Student: Which surface does this minibinder cover on its target, a PPOX class F420-dependent oxidoreductase from Mycobacteriales?

Target: MTVIPESHTDLLTRPLFGHLATIRPDGTAQSNPVWYIWDGEVVQFTFSTKQQKHRNVLTNPHVALSIQDPEDPYRYLEVRGIVETVDPDPNGGEFFMKLNTHYNGPFTESLYPTEGGIYTMRPTSTSKQGQ

Starting binder: SFAVGFITDIGPSEVFQLAAYVRQEAKARGLSFKEVVEEIFRELVENYGVDPELAKKAGEKLVKFVENLQKATKKDVEELLELLEKVSEAVNAN

A model of the two together, with the target as the first chain:
């Protein structure tokens, strides 16, 4: 069953920037903007396996994604969840380029220069504000 | 700014996210890509201690990348990312 409130599903389906909170191995927090995609059940992110976010998720899979409505600063959705899988992004970044095409338009080939990961988060709880 | 958040943990996806951000800000505010990029890197120099020459080099590379986004190559991404990683290290050390 989805924990996503119907009133705020647009914040997961629109091509927005979300802030992903992750926990560093020393227990301190980190928050960075990410692109994401929601299929109605899970939320997926992509970033390089060389980044700090990758190491954070490997040691603590609990994450939170915060999305503010860019047109209403008092409207937001927070999705808390667990990263259940980390998979290689195949063919030199095929998954990333799908996301990149949605935001930046079409490209003829993959431009991802390093190995990327596909991080699949299952939502476990949410918080919201606004209509 | 929103852009600093991309810089603090940067990788290839953030290069493209930054490009999208620059394009969106330029359109929304009626600014050139150069003007938006200069705002970003001015903040990095003034508030985060990034070396001005590094900022200038990274900013100029970012402007060219955004201007030619649909014709970018993997090498263009690698070169810009290398500069932005140095900017990131400076931001995180401050």

Tutor: It covers a patch of strands, loops and helices. The target's Phe17, Pro33, Trp35, Phe96 and Leu111 offer nonpolar surface, while its Gln51, Lys53 and Asn104 offer polar partners. All structures and binding effects here come from computation, not measurement.

Student: Is the binder mutation L81F likely to harm binding?

Tutor: No, it is likely neutral. Neither side chain at this helix 5 position keeps steady contact with the target, so the parent sequence, our best so far, stays.

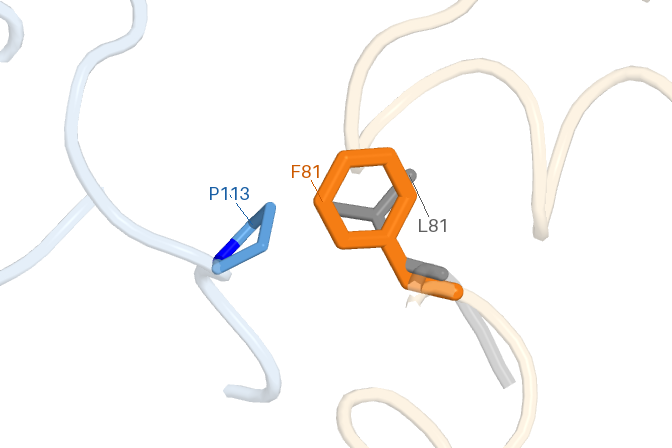
L81F near target Pro113, with the old side chain gray, the new one orange and target residues blue. Throughout, dashed lines are the polar contacts of just the one model drawn; the text counts only contacts that most of the models share.

Student: Do Q70S and K74H together make a stronger or weaker binder?

Tutor: Weaker, by prediction. The binder's loop residue Gln70 hydrogen-bonds to the backbone of target Asn104 and touches Phe107; serine trades these for backbone bonding with Thr108. In helix 5, histidine keeps lysine's contact with target Pro113 and bonds to Leu111's backbone. Neither mutation can be blamed alone.

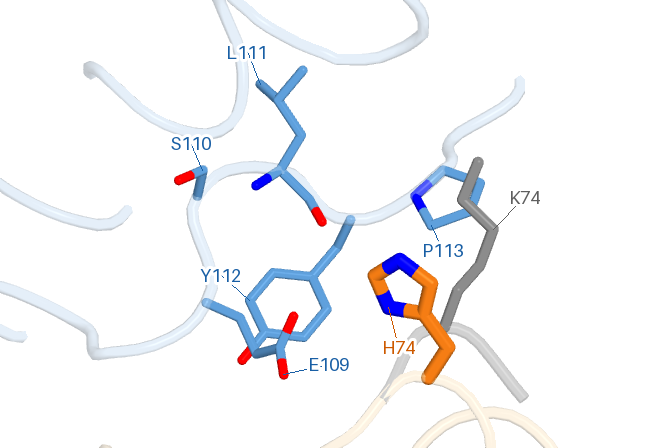
K74H beside target residues Glu109 through Pro113.

Student: True or false: Q17L with A20Y would outperform the parent sequence.

Tutor: True, it is predicted to, and becomes the parent sequence. In helix 2, leucine meets the same target residues as glutamine: Phe17, Val34 and Trp35. Tyrosine rests against target Phe17, which alanine only grazes. Greasier, fuller coverage plausibly suits this nonpolar patch, though the credit is shared.

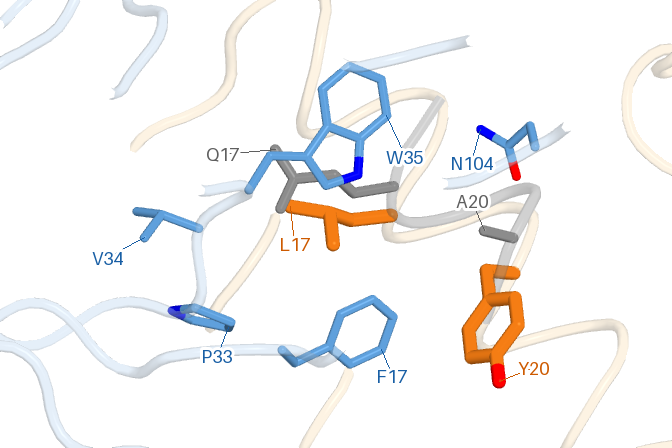
Q17L and A20Y with target Phe17, Pro33, Val34, Trp35 and Asn104.

Student: What is the outcome of T8V with V77A?

Tutor: A predicted reduction in binding. Position 8 in helix 1 only brushes target Asn32 either way, while alanine in helix 5 loses valine's contact with target Pro113. That loss may matter, but this round cannot separate the mutations.

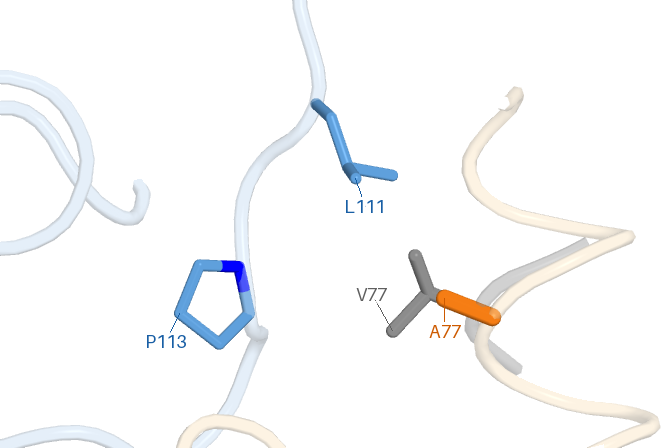
V77A near target Leu111 and Pro113.

Student: What is the verdict on V77W?

Tutor: Unfavorable, with weaker binding expected. Tryptophan only skims target Phe96, Tyr112 and Pro113, and binder Gln70 loses its bond to target Asn104. The large ring may fit poorly where valine sits comfortably.

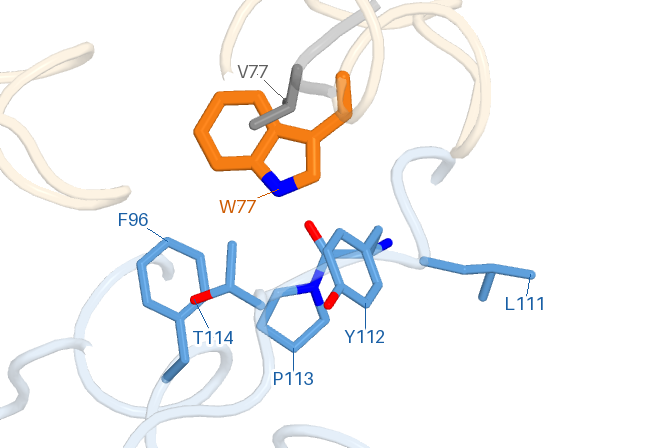
V77W with target Phe96 and Leu111 through Thr114.

Student: Would you rate L69I positive, negative or null for affinity?

Tutor: Null, most likely. Leucine in this binder loop lightly touches target Asn104 and Phe107, and its isomer grazes just Phe107, so little seems at stake.

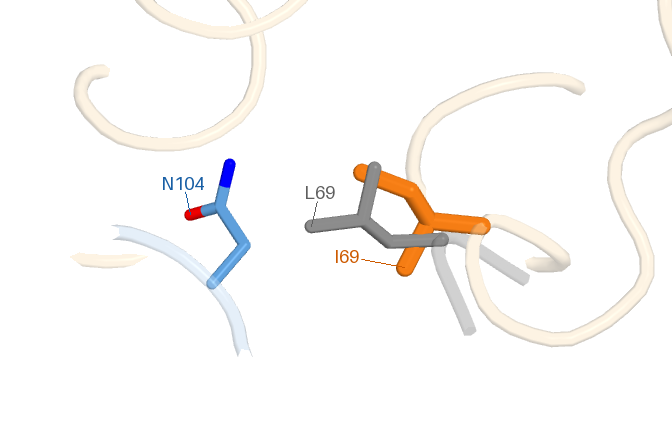
L69I near target Asn104.

Student: Is G11D likely to be harmful?

Tutor: No, probably neutral. The loop glycine brushes target Gln51, whereas aspartate leans against Ser48. Binder Asp9 loses hydrogen bonds to target Gln30 and Gln52, so gains and losses may cancel.

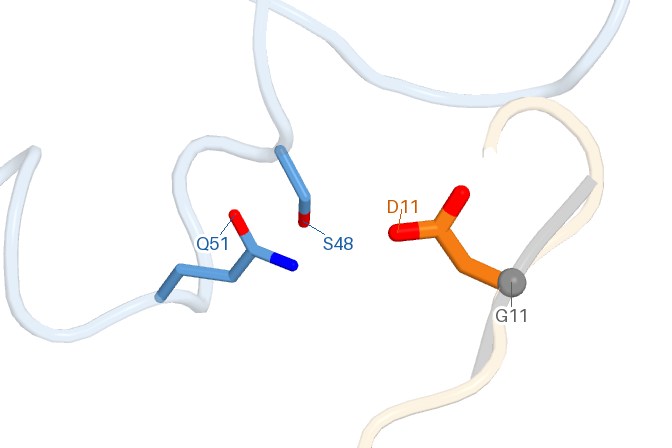
G11D near target Ser48 and Gln51, with the old binder laid onto the new pose.

Student: Is the K74R variant stronger or weaker?

Tutor: Neither; it is modelled about on par. Both long, positive side chains lie along target Leu111, Tyr112 and Pro113. Arginine adds a hydrogen bond to Tyr112's backbone without evident benefit.

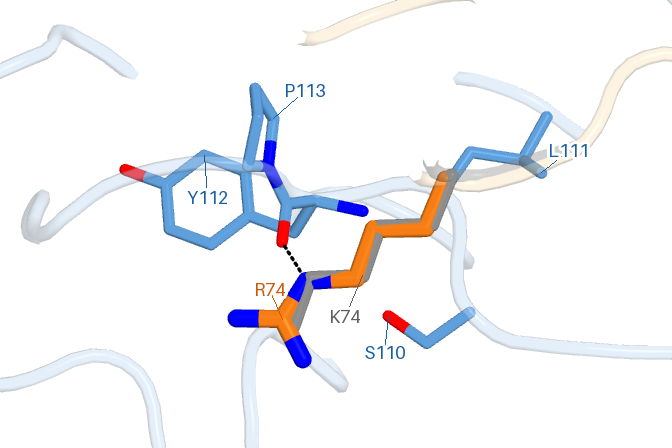
K74R beside target Ser110 through Pro113.

Student: True or false: F6R with V77F would beat the parent sequence.

Tutor: False, they are predicted to tie. Arginine in helix 1 gives up phenylalanine's contact with target Pro33, while the new ring at 77 meets target Leu111 instead of Pro113. The effects might offset, but bulk at 77 is apparently not always costly.

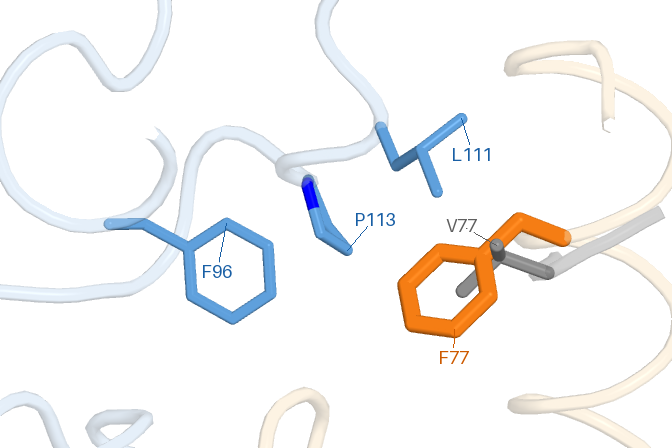
V77F with target Phe96, Leu111 and Pro113.

Student: What comes of E14D?

Tutor: No meaningful shift in predicted binding. The shorter acid in helix 2 keeps the hydrogen bond to target Gln51 but loses the salt bridge with Lys53, suggesting that this bridge is dispensable.

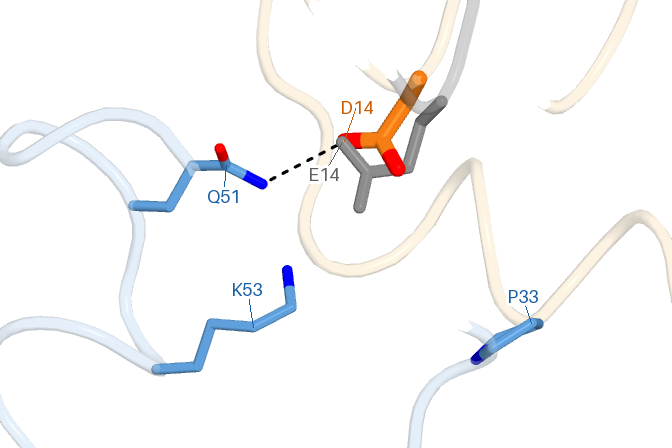
E14D with target Pro33, Gln51 and Lys53.

Student: And the verdict on S13H?

Tutor: Indifferent, with no real change expected. Serine in helix 2 touches target Trp35; histidine instead hydrogen-bonds to Thr46 and contacts Phe47, Ser48 and Phe96. Binder Gln70 meanwhile leaves target Phe107. More contact at one position need not help overall.

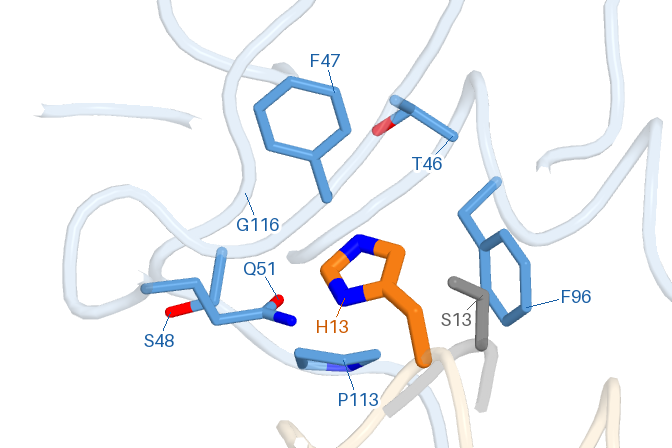
S13H among target residues including Thr46, Phe47, Ser48 and Phe96.

Student: How do you rate P12R with L17M for affinity?

Tutor: Negative, most likely. Proline, early in helix 2, sits against target Phe96 and Pro113; arginine swaps Phe96 for Tyr112. Methionine keeps leucine's partners. Binder Glu85 also loses a salt bridge with target Lys50. Replacing proline looks the likelier cause, but is not isolated here.

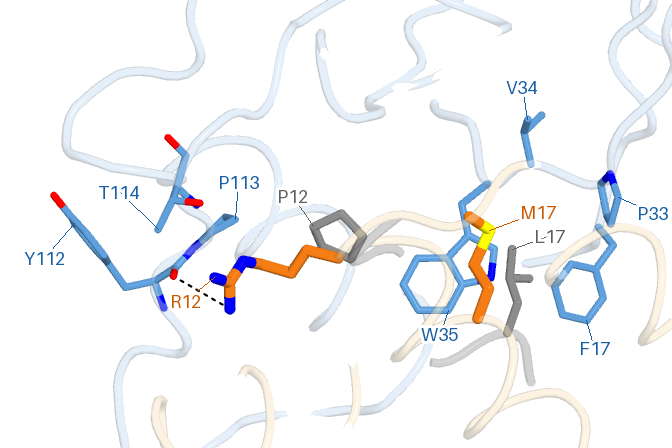
L17M and P12R with target residues including Phe17, Trp35, Tyr112 and Pro113.

Student: Is A72V likely to hurt binding?

Tutor: No, it is likely beneficial, and joins the parent sequence. Alanine in this binder loop hardly reaches target Leu111, while valine nestles against it. The extra methyl groups probably bury more nonpolar surface.

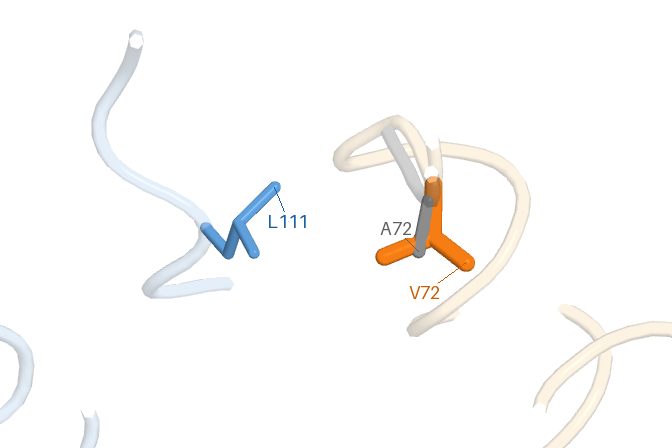
A72V beside target Leu111.

Student: Stronger or weaker with I10M?

Tutor: Weaker, the prediction says. Both residues only graze target Gln51 from their loop, but binder Ser13 loses hydrogen bonds to target Trp35 and Thr46, and binder Leu17 leaves target Tyr103. Branched isoleucine may steady the loop better than flexible methionine.

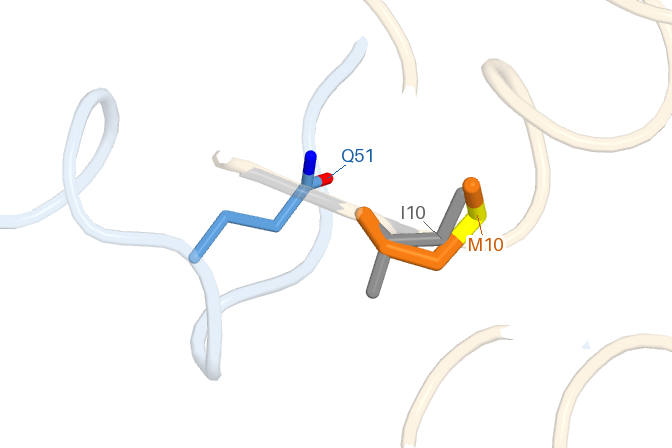
I10M near target Gln51.

Student: True or false: A28K would outperform the parent sequence.

Tutor: False, a tie is expected. Neither residue at this helix 2 position steadily touches the target, so the added charge has no apparent partner there.

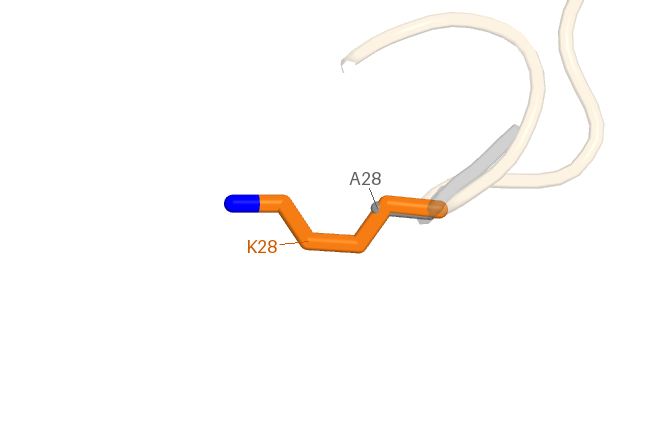
A28K, with no target residue close enough to draw.

Student: What is the outcome of I7F?

Tutor: A predicted improvement, so it is carried forward. Neither side chain in helix 1 has steady target contact. Binder Phe16 gains a backbone hydrogen bond to target Asn104, while binder Gly5 loses one to Asn32. The contacts do not really explain the gain; altered packing within the binder is one possibility.

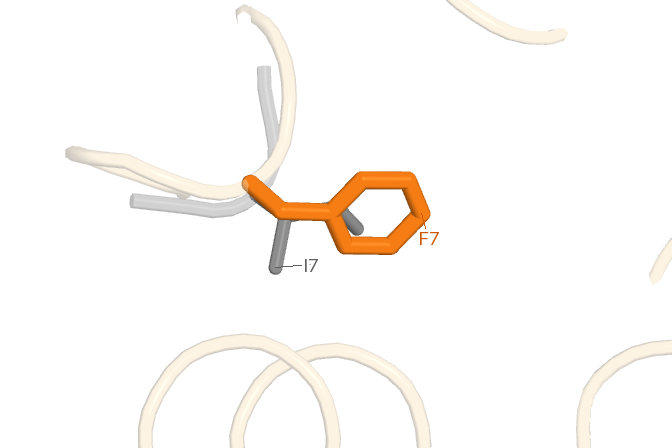
I7F, with no target residue near enough to show.

Student: What is the verdict on P12Q?

Tutor: Unfavorable: binding is computed to weaken. Like arginine, glutamine trades target Phe96 for Tyr112, and binder Ser13 loses its bonds to target Trp35 and Thr46. Proline's rigid, nonpolar ring may position the start of helix 2 better than either long polar chain.

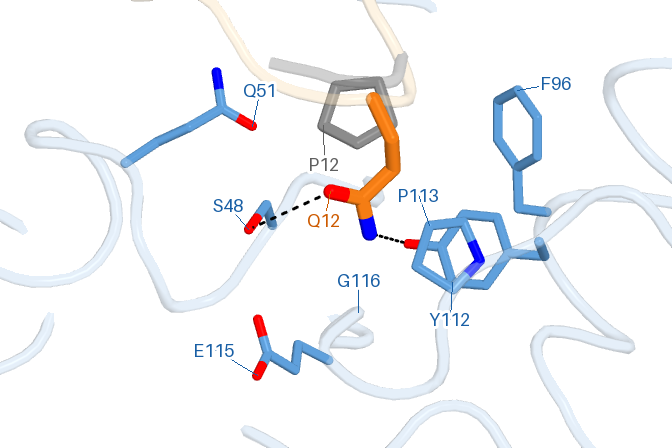
P12Q among target residues including Phe96, Tyr112 and Pro113.

Student: Which design comes out best?

Tutor: The one carrying I7F, Q17L, A20Y and A72V. It is predicted to bind far better than the start, with a confidently modelled interface.

Final binder: SFAVGFFTDIGPSEVFLLAYYVRQEAKARGLSFKEVVEEIFRELVENYGVDPELAKKAGEKLVKFVENLQKVTKKDVEELLELLEKVSEAVNAN

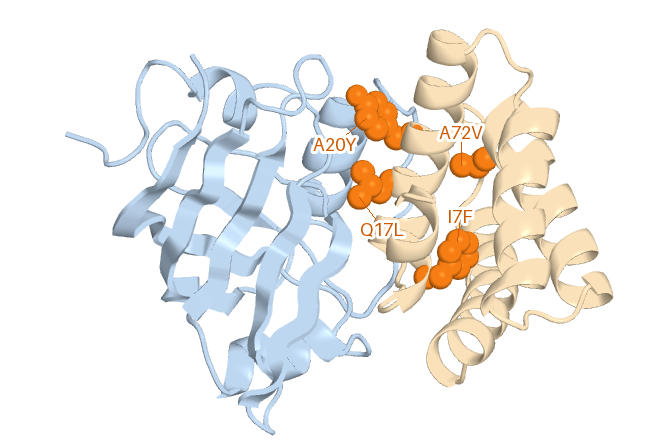
The final complex, target pale blue and binder pale orange, with side chains that differ from the start as orange spheres.

Student: So what does this target want from a binder?

Tutor: The predictions favor nonpolar and aromatic side chains over its hydrophobic patch. Binder Phe16, Leu17 and Tyr20 together cover target Phe17, Trp35, Phe96 and Tyr103, binder Phe2 and Phe6 extend that coverage, and binder Val72 meets target Leu111. They also favor proline at binder position 12, isoleucine at 10 and, for unclear reasons, phenylalanine at 7.

Polar partners line the edges: binder Asp9 engages target Gln30 and Gln51 through Lys53, while binder Arg23 and Gln70 bond to target Asn104. These contacts appear in the final model, though none of those residues is mutated alone.

The predictions argue against glutamine at binder position 12, methionine at 10 and tryptophan at 77. Arginine at 12, alanine at 77 and the serine and histidine pair at 70 and 74 are suspect too, but only from combined mutations.